# Swaps in a minibinder for a HIRAN domain-containing protein

The target is a HIRAN domain-containing protein from Pseudomonadota.

Target sequence: MTDVSDRDEKPGRAAIVAGTGHKNENGASRARLIQRHCRKDMEIQLRREPSNPYDSNAISVWMPVPRFLFWGTKHVQIGYIKSRRAKSLAPVMDKGVKVEAFVHSFWAPDDLLIPRVSLSLYY

Starting binder sequence: SMSDEEKVEEFRKRMNEAMEESEDVDELKSFKERKEKIAAGVSGETGAEMRRILKQFEQFIEFMEQ

Co-folded model of the target and the binder:
């Protein structure tokens, strides 16, 4: 696990996760996954989707969860980087710059409204 | 000409859109005030559900203020 104290010395850049209210292709609720598993300072995997037919700047956001019946973790999608932020971030990633992402804060209601997840980005 | 159920779903959709689109707490508060006026004019279970949504939106605003 990456040491969060190193992040306190360098301000992270903010990014908000969009689409947290949608279901993944396997039918899993992103909101439910966030409610069950999301934690402050959790390391987040960002995946570039340059071939996305709806947004060539798309960056999907993936959260680790425990694997059922297996050792270790798997990653599940919880959304996308908001398009405005993705527009500036995608070129950076395409140049090969490693972007580290961690949960800065989150709000995960039981029902009614969708969750908000905010990330700290380091690069 | 929307049914009561459709009114609640549209209300929820608008609240979720505002949450995703805005990072400005004052803008969110103004939005909430306008939606409270709408909900105040709605009676019965439909209005009660709108007010439950608004209470949760208030919790979101409190989160944003932290």

Every structure and binding effect described here is a computer prediction, not a laboratory measurement.

## p.Arg12Leu with p.Phe60Gln

What happens when the binder's Arg12, on helix 1, becomes leucine and its Phe60, on helix 3, becomes glutamine? The incumbent, meaning the best design so far, is the starting design.

Prediction: The pair is predicted to be strongly damaging, so the incumbent stays. In it, the Arg12 side chain hydrogen-bonds to the backbone of the target's Leu112, and Phe60 packs against the target's Trp107 and Arg116. The mutant has no reliable modelled placement, so its new contacts cannot be read. A likely factor is that leucine cannot hydrogen-bond through its side chain, while glutamine lacks an aromatic ring.

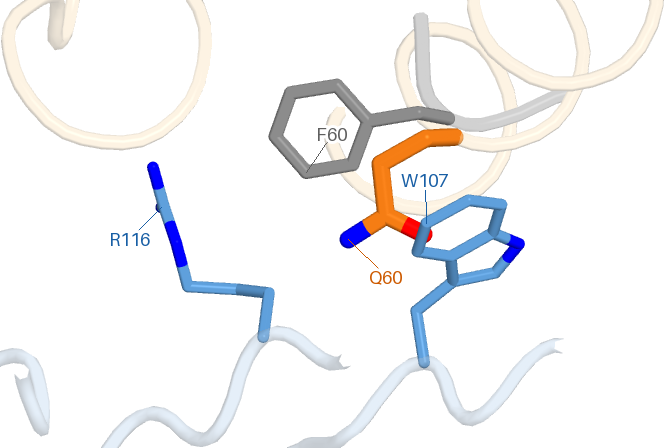
p.Phe60Gln laid onto the earlier design's pose, with the old side chain gray, the new one orange and the target's Trp107 and Arg116 blue. Only one of the repeated predictions is pictured each time, with dashes for its possible hydrogen bonds; only those that persist from model to model count as bonds in the text.

## p.Asn16Arg, p.Glu20Ala, p.Ile53Ala and p.Phe63Met

Can helix 1 of the binder take arginine at 16 and alanine at 20 while helix 3 takes alanine at 53 and methionine at 63?

Prediction: Strongly damaging is the predicted result, and none of the four swaps is kept. In the incumbent, the side chains of Asn16 and Glu20 hydrogen-bond to the target's backbone at Ile114 and Gly19. Ile53 packs on the target's Leu112 and Leu113, and Phe63 on a patch including Trp107 and Arg116. The mutant's position on the target is too uncertain to show replacements. Lost polar groups and lost bulk probably both matter, but their shares cannot be separated.

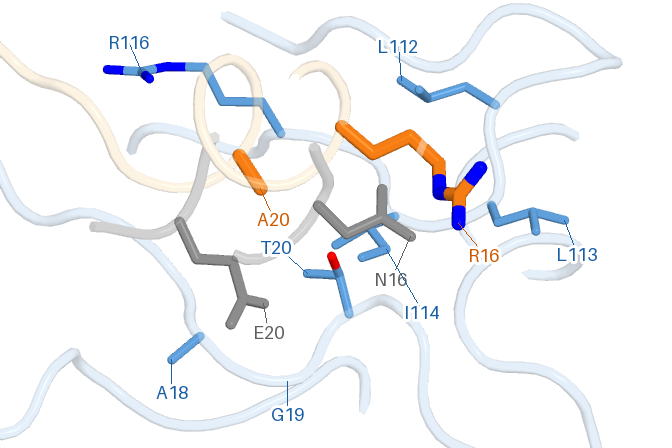
p.Glu20Ala and p.Asn16Arg, with the target's Ala18, Gly19, Thr20, Leu112, Leu113, Ile114 and Arg116.

## p.Glu21Gln, p.Glu23Tyr, p.Gln56Leu and p.Gln59Asn

How does the incumbent respond when two loop glutamates become glutamine and tyrosine, and two helix 3 glutamines become leucine and asparagine?

Prediction: This mutant is predicted to be strongly damaging and is set aside. Before the swaps, the binder's Glu23 forms a salt bridge with the target's Lys82, and the Gln56 side chain hydrogen-bonds to the backbone of Asp111 and Leu113. Glu21 and Gln59 make only marginal contacts. No trustworthy arrangement emerges afterward. One plausible cause is that leucine cannot replace glutamine's hydrogen bonds, though the loop swaps may contribute.

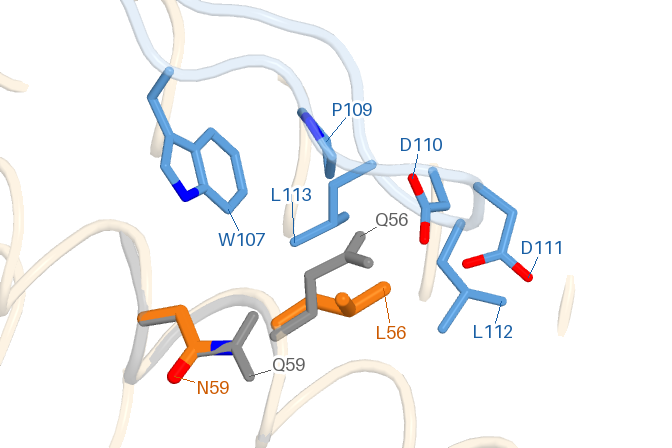
p.Gln56Leu and p.Gln59Asn laid onto the earlier design's pose, with the target's Trp107, Pro109, Asp110, Asp111, Leu112 and Leu113.

## p.Glu23Leu, p.Ile53Val, p.Gln56Tyr and p.Gln59Met

What if the binder's loop residue 23 becomes leucine, while helix 3 takes valine at 53, tyrosine at 56 and methionine at 59?

Prediction: A strongly damaging effect is predicted, and the incumbent is unchanged. Its Gln56 combines side-chain hydrogen bonds with packing on the target's Trp107, Pro109, Leu112 and Leu113, beside Ile53. Glu23 has its salt bridge to the target's Lys82. The new contacts cannot be resolved. Tyrosine is polar but much larger than glutamine, so size may be the problem at 56; the grouped swaps leave that unproven.

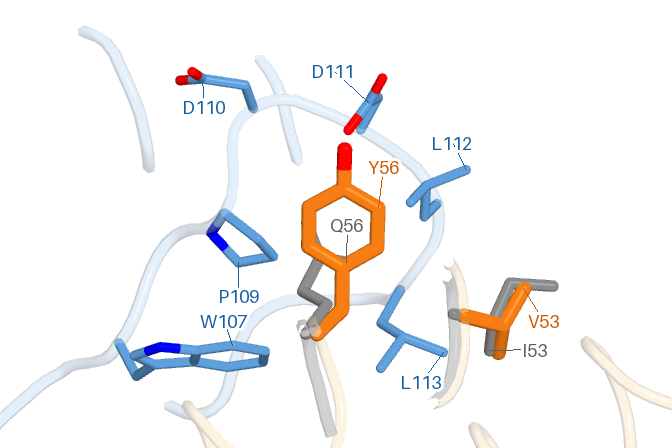
p.Gln56Tyr and p.Ile53Val laid onto the earlier design's pose, with the target's Trp107, Pro109, Asp110, Asp111, Leu112 and Leu113.

## p.Asn16Leu, p.Met19Glu and p.Arg52Gly

Does the incumbent accept leucine at 16 and glutamate at 19 on helix 1, together with glycine at 52 on helix 3?

Prediction: The three swaps together are predicted to be strongly damaging, and the design reverts. The incumbent's Asn16 side chain holds the backbone of the target's Ile114. Its Met19 packs on Trp107, Leu113 and Ile114, and Arg52 has only a faint contact with Leu112. How the mutant would sit is unclear. Glutamate probably suits position 19 poorly, because it puts a charge where methionine meets largely hydrophobic target residues.

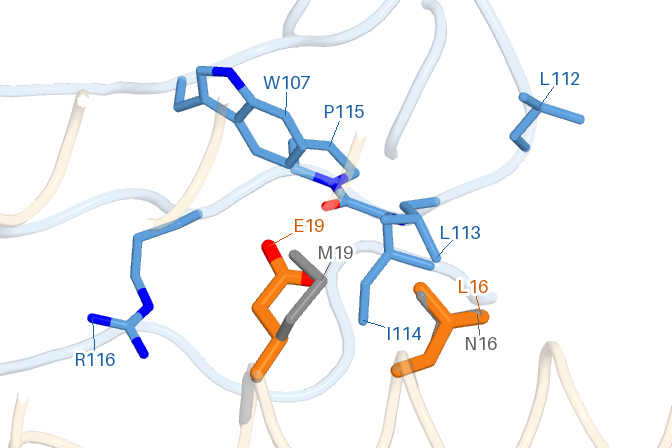
p.Met19Glu and p.Asn16Leu laid onto the earlier design's pose, with the target's Trp107, Leu112, Leu113, Ile114, Pro115 and Arg116.

## p.Gln56Arg, p.Phe60Leu and p.Phe63Leu

What becomes of the helix 3 face when the binder's Gln56 turns into arginine and both Phe60 and Phe63 turn into leucine?

Prediction: Strong damage is predicted, so all three original residues remain. In the incumbent, Phe60 and Phe63 both pack on the target's Trp107 and Arg116, with Phe63 also touching Ser105 and Phe106. Gln56 sits near Leu112 and Leu113. The modelled mutant offers no dependable contacts. Leucine stays hydrophobic but lacks an aromatic ring, which may matter beside tryptophan; arginine at 56 could equally be responsible.

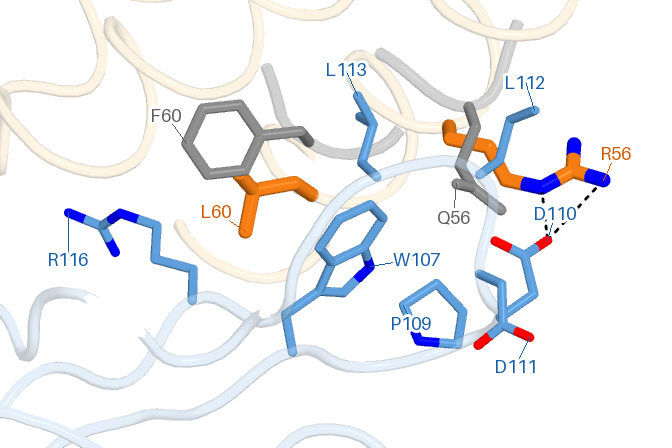
p.Gln56Arg and p.Phe60Leu, with the target's Trp107, Pro109, Asp110, Asp111, Leu112, Leu113 and Arg116.

## p.Asn16Asp, p.Glu21Asn and p.Gln56Glu

How much does charge matter when the binder's Asn16 becomes aspartate, its loop Glu21 becomes asparagine and its Gln56 becomes glutamate?

Prediction: These near-matches in size are predicted to be strongly damaging as a set, and none is carried forward. The incumbent's Asn16 and Gln56 side chains are neutral and hydrogen-bond to the target's backbone at Ile114, Asp111 and Leu113. Glu21 only grazes Lys82. The mutant cannot be placed with confidence. Added negative charge is a reasonable suspect, particularly at 56, close to the target's Asp111.

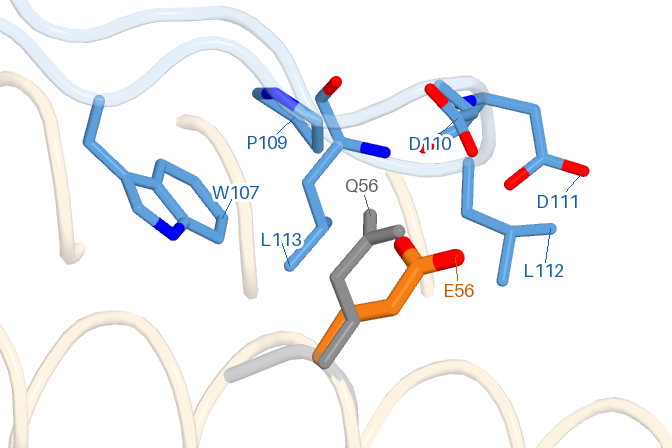
p.Gln56Glu laid onto the earlier design's pose, with the target's Trp107, Pro109, Asp110, Asp111, Leu112 and Leu113.

## p.Glu20Pro, p.Ile53Ser and p.Gln56Val

Can proline stand in for the binder's Glu20 on helix 1 while helix 3 takes serine at 53 and valine at 56?

Prediction: No improvement is expected here; the trio is predicted to be strongly damaging, and the incumbent holds. Its Glu20 hydrogen-bonds to the target's Gly19 through the side chain and to Lys82 through the backbone. Ile53 and Gln56 both pack on Leu112 and Leu113. The mutant's contacts remain unknown. Proline generally fits poorly within a helix, which may add to the loss of the side-chain bonds.

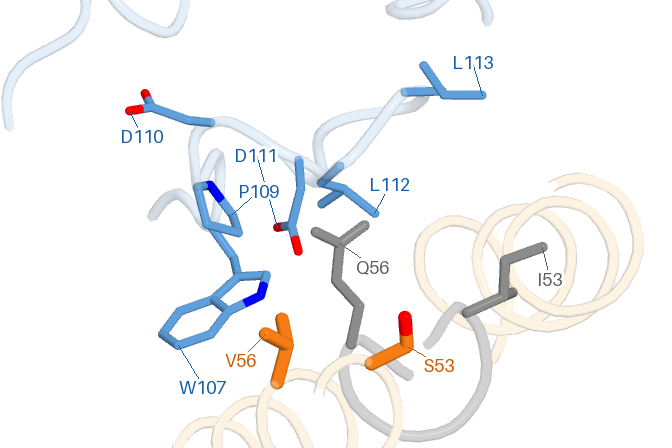
p.Gln56Val and p.Ile53Ser, with the target's Trp107, Pro109, Asp110, Asp111, Leu112 and Leu113.

## p.Gln56Glu with p.Gln59Asn

What do glutamate at 56 and asparagine at 59 do to helix 3 when the rest of the incumbent is untouched?

Prediction: The pair is predicted to be plainly damaging, though less so than the earlier sets, and is not kept. This time the contacts can be read. Glu56 still packs on the target's Trp107, Pro109, Leu112 and Leu113, but the hydrogen bonds to the backbone of Asp111 and Leu113 are gone. Residue 59 stays at the margin, and the binder's Ile53 loses its packing on Leu112. Negative charge near Asp111 probably disfavors glutamate.

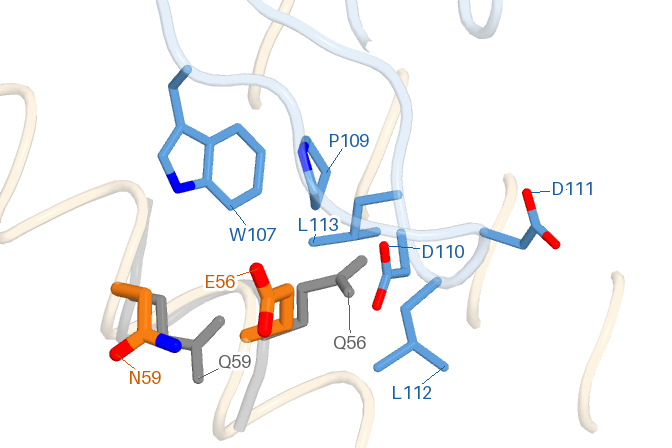
p.Gln56Glu and p.Gln59Asn, with the target's Trp107, Pro109, Asp110, Asp111, Leu112 and Leu113.

## p.Thr46Ala with p.Phe63Tyr

What changes when two helix 3 residues of the binder are swapped, Thr46 to alanine and Phe63 to tyrosine?

Prediction: This mutant is predicted to be advantageous and becomes the incumbent, carrying both swaps. Tyr63 keeps all of Phe63's packing on the target's Ser105, Phe106, Trp107 and Arg116, and adds a hydrogen bond to Ser105. Residue 46 has no steady target contact before or after. Tyrosine's added hydroxyl is the likelier source of the gain, although the two swaps are not tested apart.

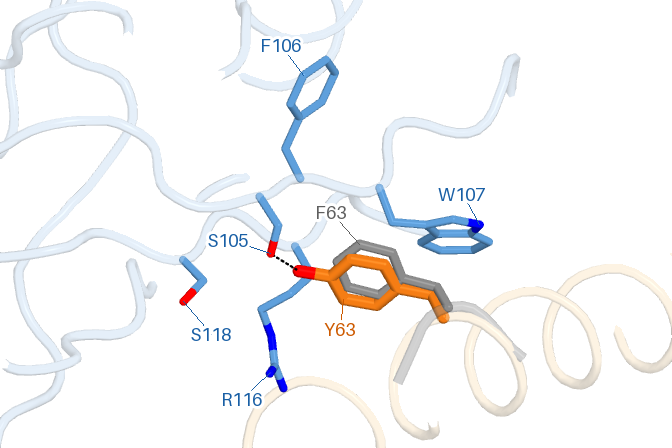
p.Phe63Tyr, with the target's Ser105, Phe106, Trp107, Arg116 and Ser118.

## p.Glu23Asp, p.Glu49Thr, p.Gln59Glu and p.Phe60Lys

Would the new incumbent take a shorter acid at loop position 23 along with threonine at 49, glutamate at 59 and lysine at 60 on helix 3?

Prediction: Strongly damaging is the forecast, and the Tyr63 design stays in place. There, the binder's Glu23 pairs with the target's Lys82 and Phe60 packs on Trp107 and Arg116, while Glu49 and Gln59 lie at the edge. The mutant yields no dependable interface. Lysine at 60 is a likely contributor, since it replaces an aromatic ring with a positive charge near the target's positively charged Arg116.

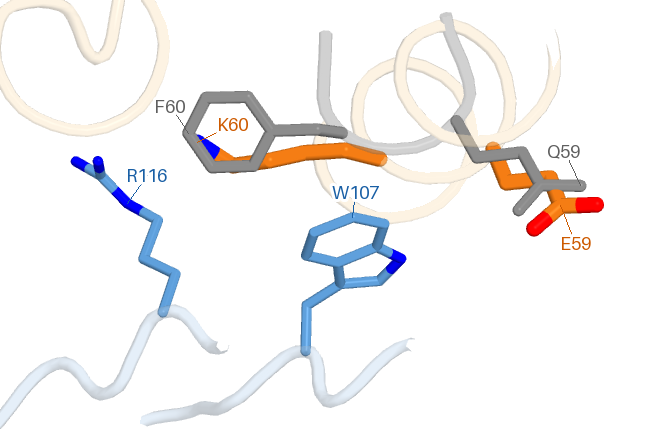
p.Phe60Lys and p.Gln59Glu, with the target's Trp107 and Arg116.

## p.Glu23Leu, p.Ile53Met and p.Tyr63His

How does the incumbent fare with leucine at loop position 23, methionine at 53 and histidine in place of the recent Tyr63?

Prediction: The combination is predicted to be advantageous, and all three swaps are carried forward. Leu23 gives up the salt bridge to the target's Lys82, but the binder's Glu21 gains one, plus a backbone hydrogen bond to Arg116. Met53 retains the packing on Leu112 and Leu113. His63 keeps only Trp107, losing the bond to Ser105, and Arg12, Asn16 and Met19 each lose some packing. These mixed contacts do not fully explain the gain.

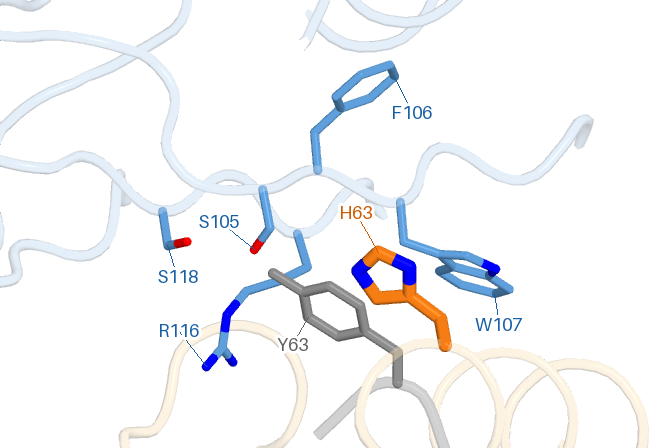
p.Tyr63His, with the target's Ser105, Phe106, Trp107, Arg116 and Ser118.

## p.Asn16Val, p.Glu20His, p.Gln56Phe and p.His63Val

What follows if the binder's helix 1 takes valine at 16 and histidine at 20, and helix 3 takes phenylalanine at 56 and valine at 63?

Prediction: The set is predicted to be strongly damaging, leaving the incumbent with His63. In that design, Asn16, Glu20 and Gln56 all hydrogen-bond to the target's backbone through their side chains, and Gln56 also bonds to Asp111 itself. The mutant's contacts cannot be trusted. Valine and phenylalanine have no side-chain hydrogen bonds to offer, which plausibly weakens sites 16 and 56, but no single swap is isolated.

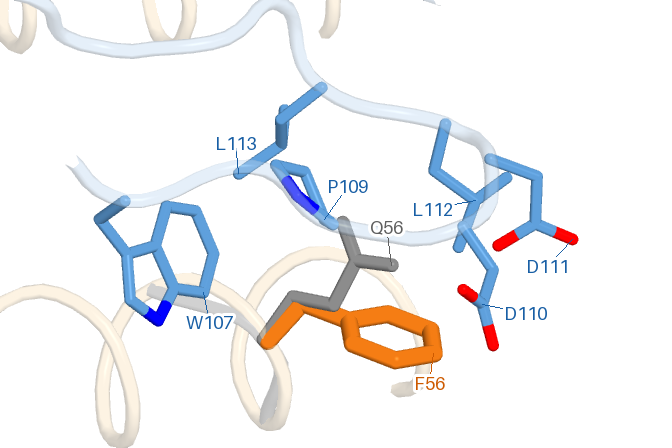
p.Gln56Phe laid onto the earlier design's pose, with the target's Trp107, Pro109, Asp110, Asp111, Leu112 and Leu113.

## p.Asn16Gly, p.Glu20Arg, p.Gln56Ala and p.Phe60Met

What if the binder's Asn16 and Gln56 are cut back to glycine and alanine, while Glu20 becomes arginine and Phe60 becomes methionine?

Prediction: Strong damage is predicted, and the incumbent again goes unchanged. Its Asn16 and Gln56 supply side-chain hydrogen bonds, Glu20 links to the target's Gly19 and Lys82, and Phe60 covers Trp107 and Arg116. Nothing definite can be said about the new interface. Glycine and alanine have almost no side chain with which to replace those polar contacts, so their loss is one probable factor among four swaps.

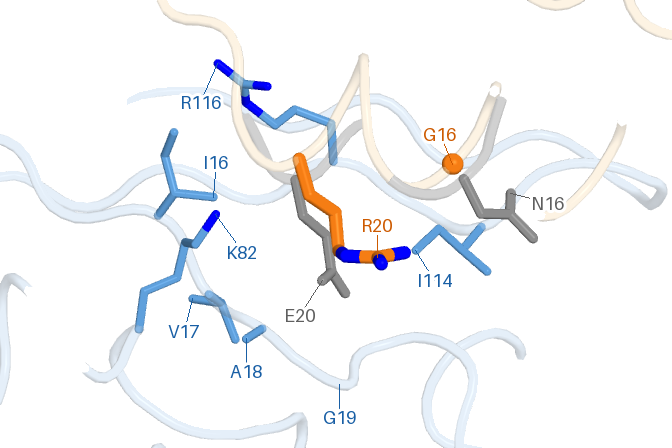
p.Glu20Arg and p.Asn16Gly laid onto the earlier design's pose, with the target's Ile16, Val17, Ala18, Gly19, Lys82, Ile114 and Arg116.

## p.Met19Ile, p.Glu21Asp, p.Ser30Ala and p.Gln59Ser

How does the incumbent respond to isoleucine at 19, aspartate at loop position 21, alanine at 30 on helix 2 and serine at 59 on helix 3?

Prediction: Together these are predicted to be advantageous, and all four join the incumbent. Ile19 still packs on the target's Trp107 and now reaches Leu113 and Arg116, giving up Ile114. Asp21 loses the salt bridge to Lys82 but keeps its backbone bond to Arg116. Ser59 gains a hydrogen bond to Trp107; residue 30 touches nothing steadily. The binder's Glu20, His63 and Met64 also gain contacts. The added contacts plausibly outweigh the lost salt bridge.

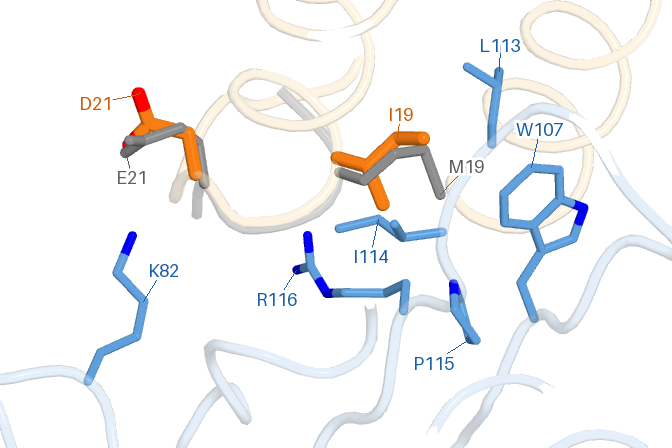
p.Met19Ile and p.Glu21Asp, with the target's Lys82, Trp107, Leu113, Ile114, Pro115 and Arg116.

## p.Glu20Trp with p.Asp21Tyr

Can the end of helix 1 and the adjoining loop carry two large aromatics, tryptophan at 20 and tyrosine at 21?

Prediction: The pair is predicted to be strongly damaging and is dropped. The binder shifts on the target in the model. Trp20 packs on Ala18 and Lys82, but Glu20's hydrogen bonds to Gly19, Thr20 and Lys82 disappear, as does Asp21's backbone bond to Arg116. Farther off, the binder's Met15, Gln56 and Phe57 lose packing. The added bulk probably forces the shift.

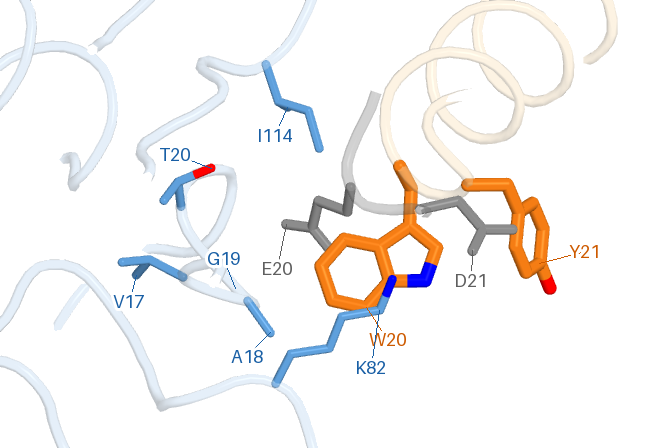
p.Glu20Trp and p.Asp21Tyr, with the target's Val17, Ala18, Gly19, Thr20, Lys82 and Ile114.

## p.Ile19Tyr, p.Glu20Val and p.Phe60Met

What do tyrosine at 19 and valine at 20 on helix 1 do in company with methionine at 60 on helix 3?

Prediction: Strongly damaging once more describes the predicted effect, and the incumbent keeps Ile19, Glu20 and Phe60. Ile19 packs on the target's Trp107, Leu113 and Arg116, Glu20 hydrogen-bonds to Gly19 and Thr20, and Phe60 packs on Trp107 and Arg116. The mutant has no clear modelled footing. Valine cannot supply glutamate's side-chain hydrogen bonds, a likely part of the loss.

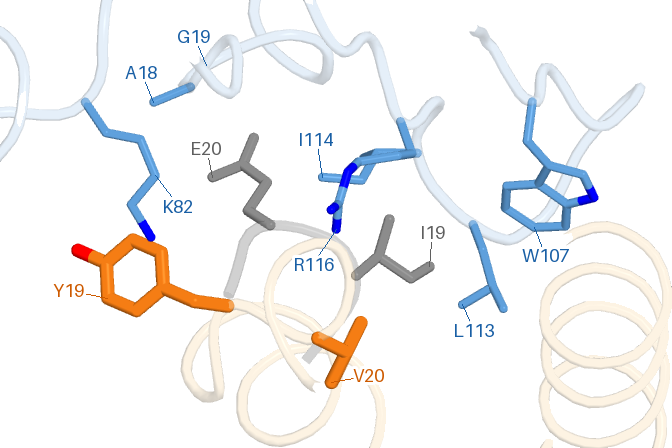
p.Glu20Val and p.Ile19Tyr laid onto the earlier design's pose, with the target's Ala18, Gly19, Lys82, Trp107, Leu113, Ile114 and Arg116.

## The final design

Which design finishes as the overall best? It is the incumbent with Ile19, Asp21, Leu23, Ala30, Ala46, Met53, Ser59 and His63, and it is predicted to be far better than the start.

Final binder sequence: SMSDEEKVEEFRKRMNEAIEDSLDVDELKAFKERKEKIAAGVSGEAGAEMRRMLKQFESFIEHMEQ

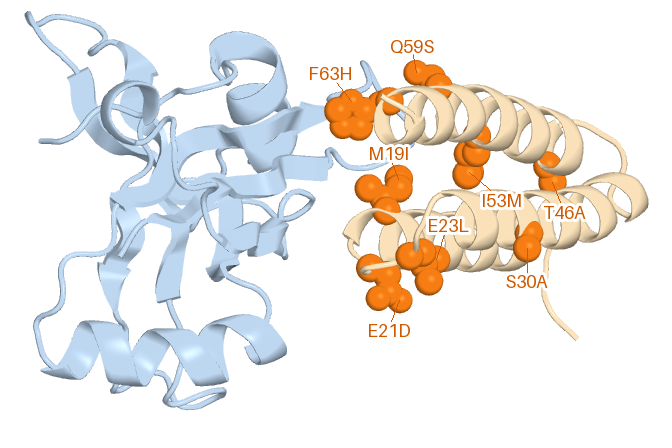
The whole final complex, with the target pale blue, the binder pale orange and the side chains that differ from the start shown as orange spheres.

## What this target wants from a binder

Which positions carry the interface? The predictions favor keeping Asn16, Glu20 and Gln56, whose side chains hydrogen-bond to the target's backbone. Every replacement tried at these sites falls in a damaging mutant, though always alongside other swaps. Gln56 appears to need a neutral, polar side chain of its own size. Arg12 plays a similar polar role, but rests on a single paired trial.

What suits the surface around the target's Trp107 and Arg116? The predictions favor phenylalanine at 60 and an aromatic ring at 63, where phenylalanine, tyrosine and histidine all appear in incumbents. Position 19 favors a medium-sized hydrophobic residue, methionine or isoleucine. Methionine works at 53 against Leu112 and Leu113, and serine at 59 can reach Trp107.

What is best avoided? The predictions argue against glutamate at 56, near Asp111, and warn against charge at 19 or 60 and heavy aromatics at 20 and 21. Position 23 stays open: leucine there appears in both a damaging and an advantageous mutant. Because most swaps are tested in groups, these are leanings, not settled rules.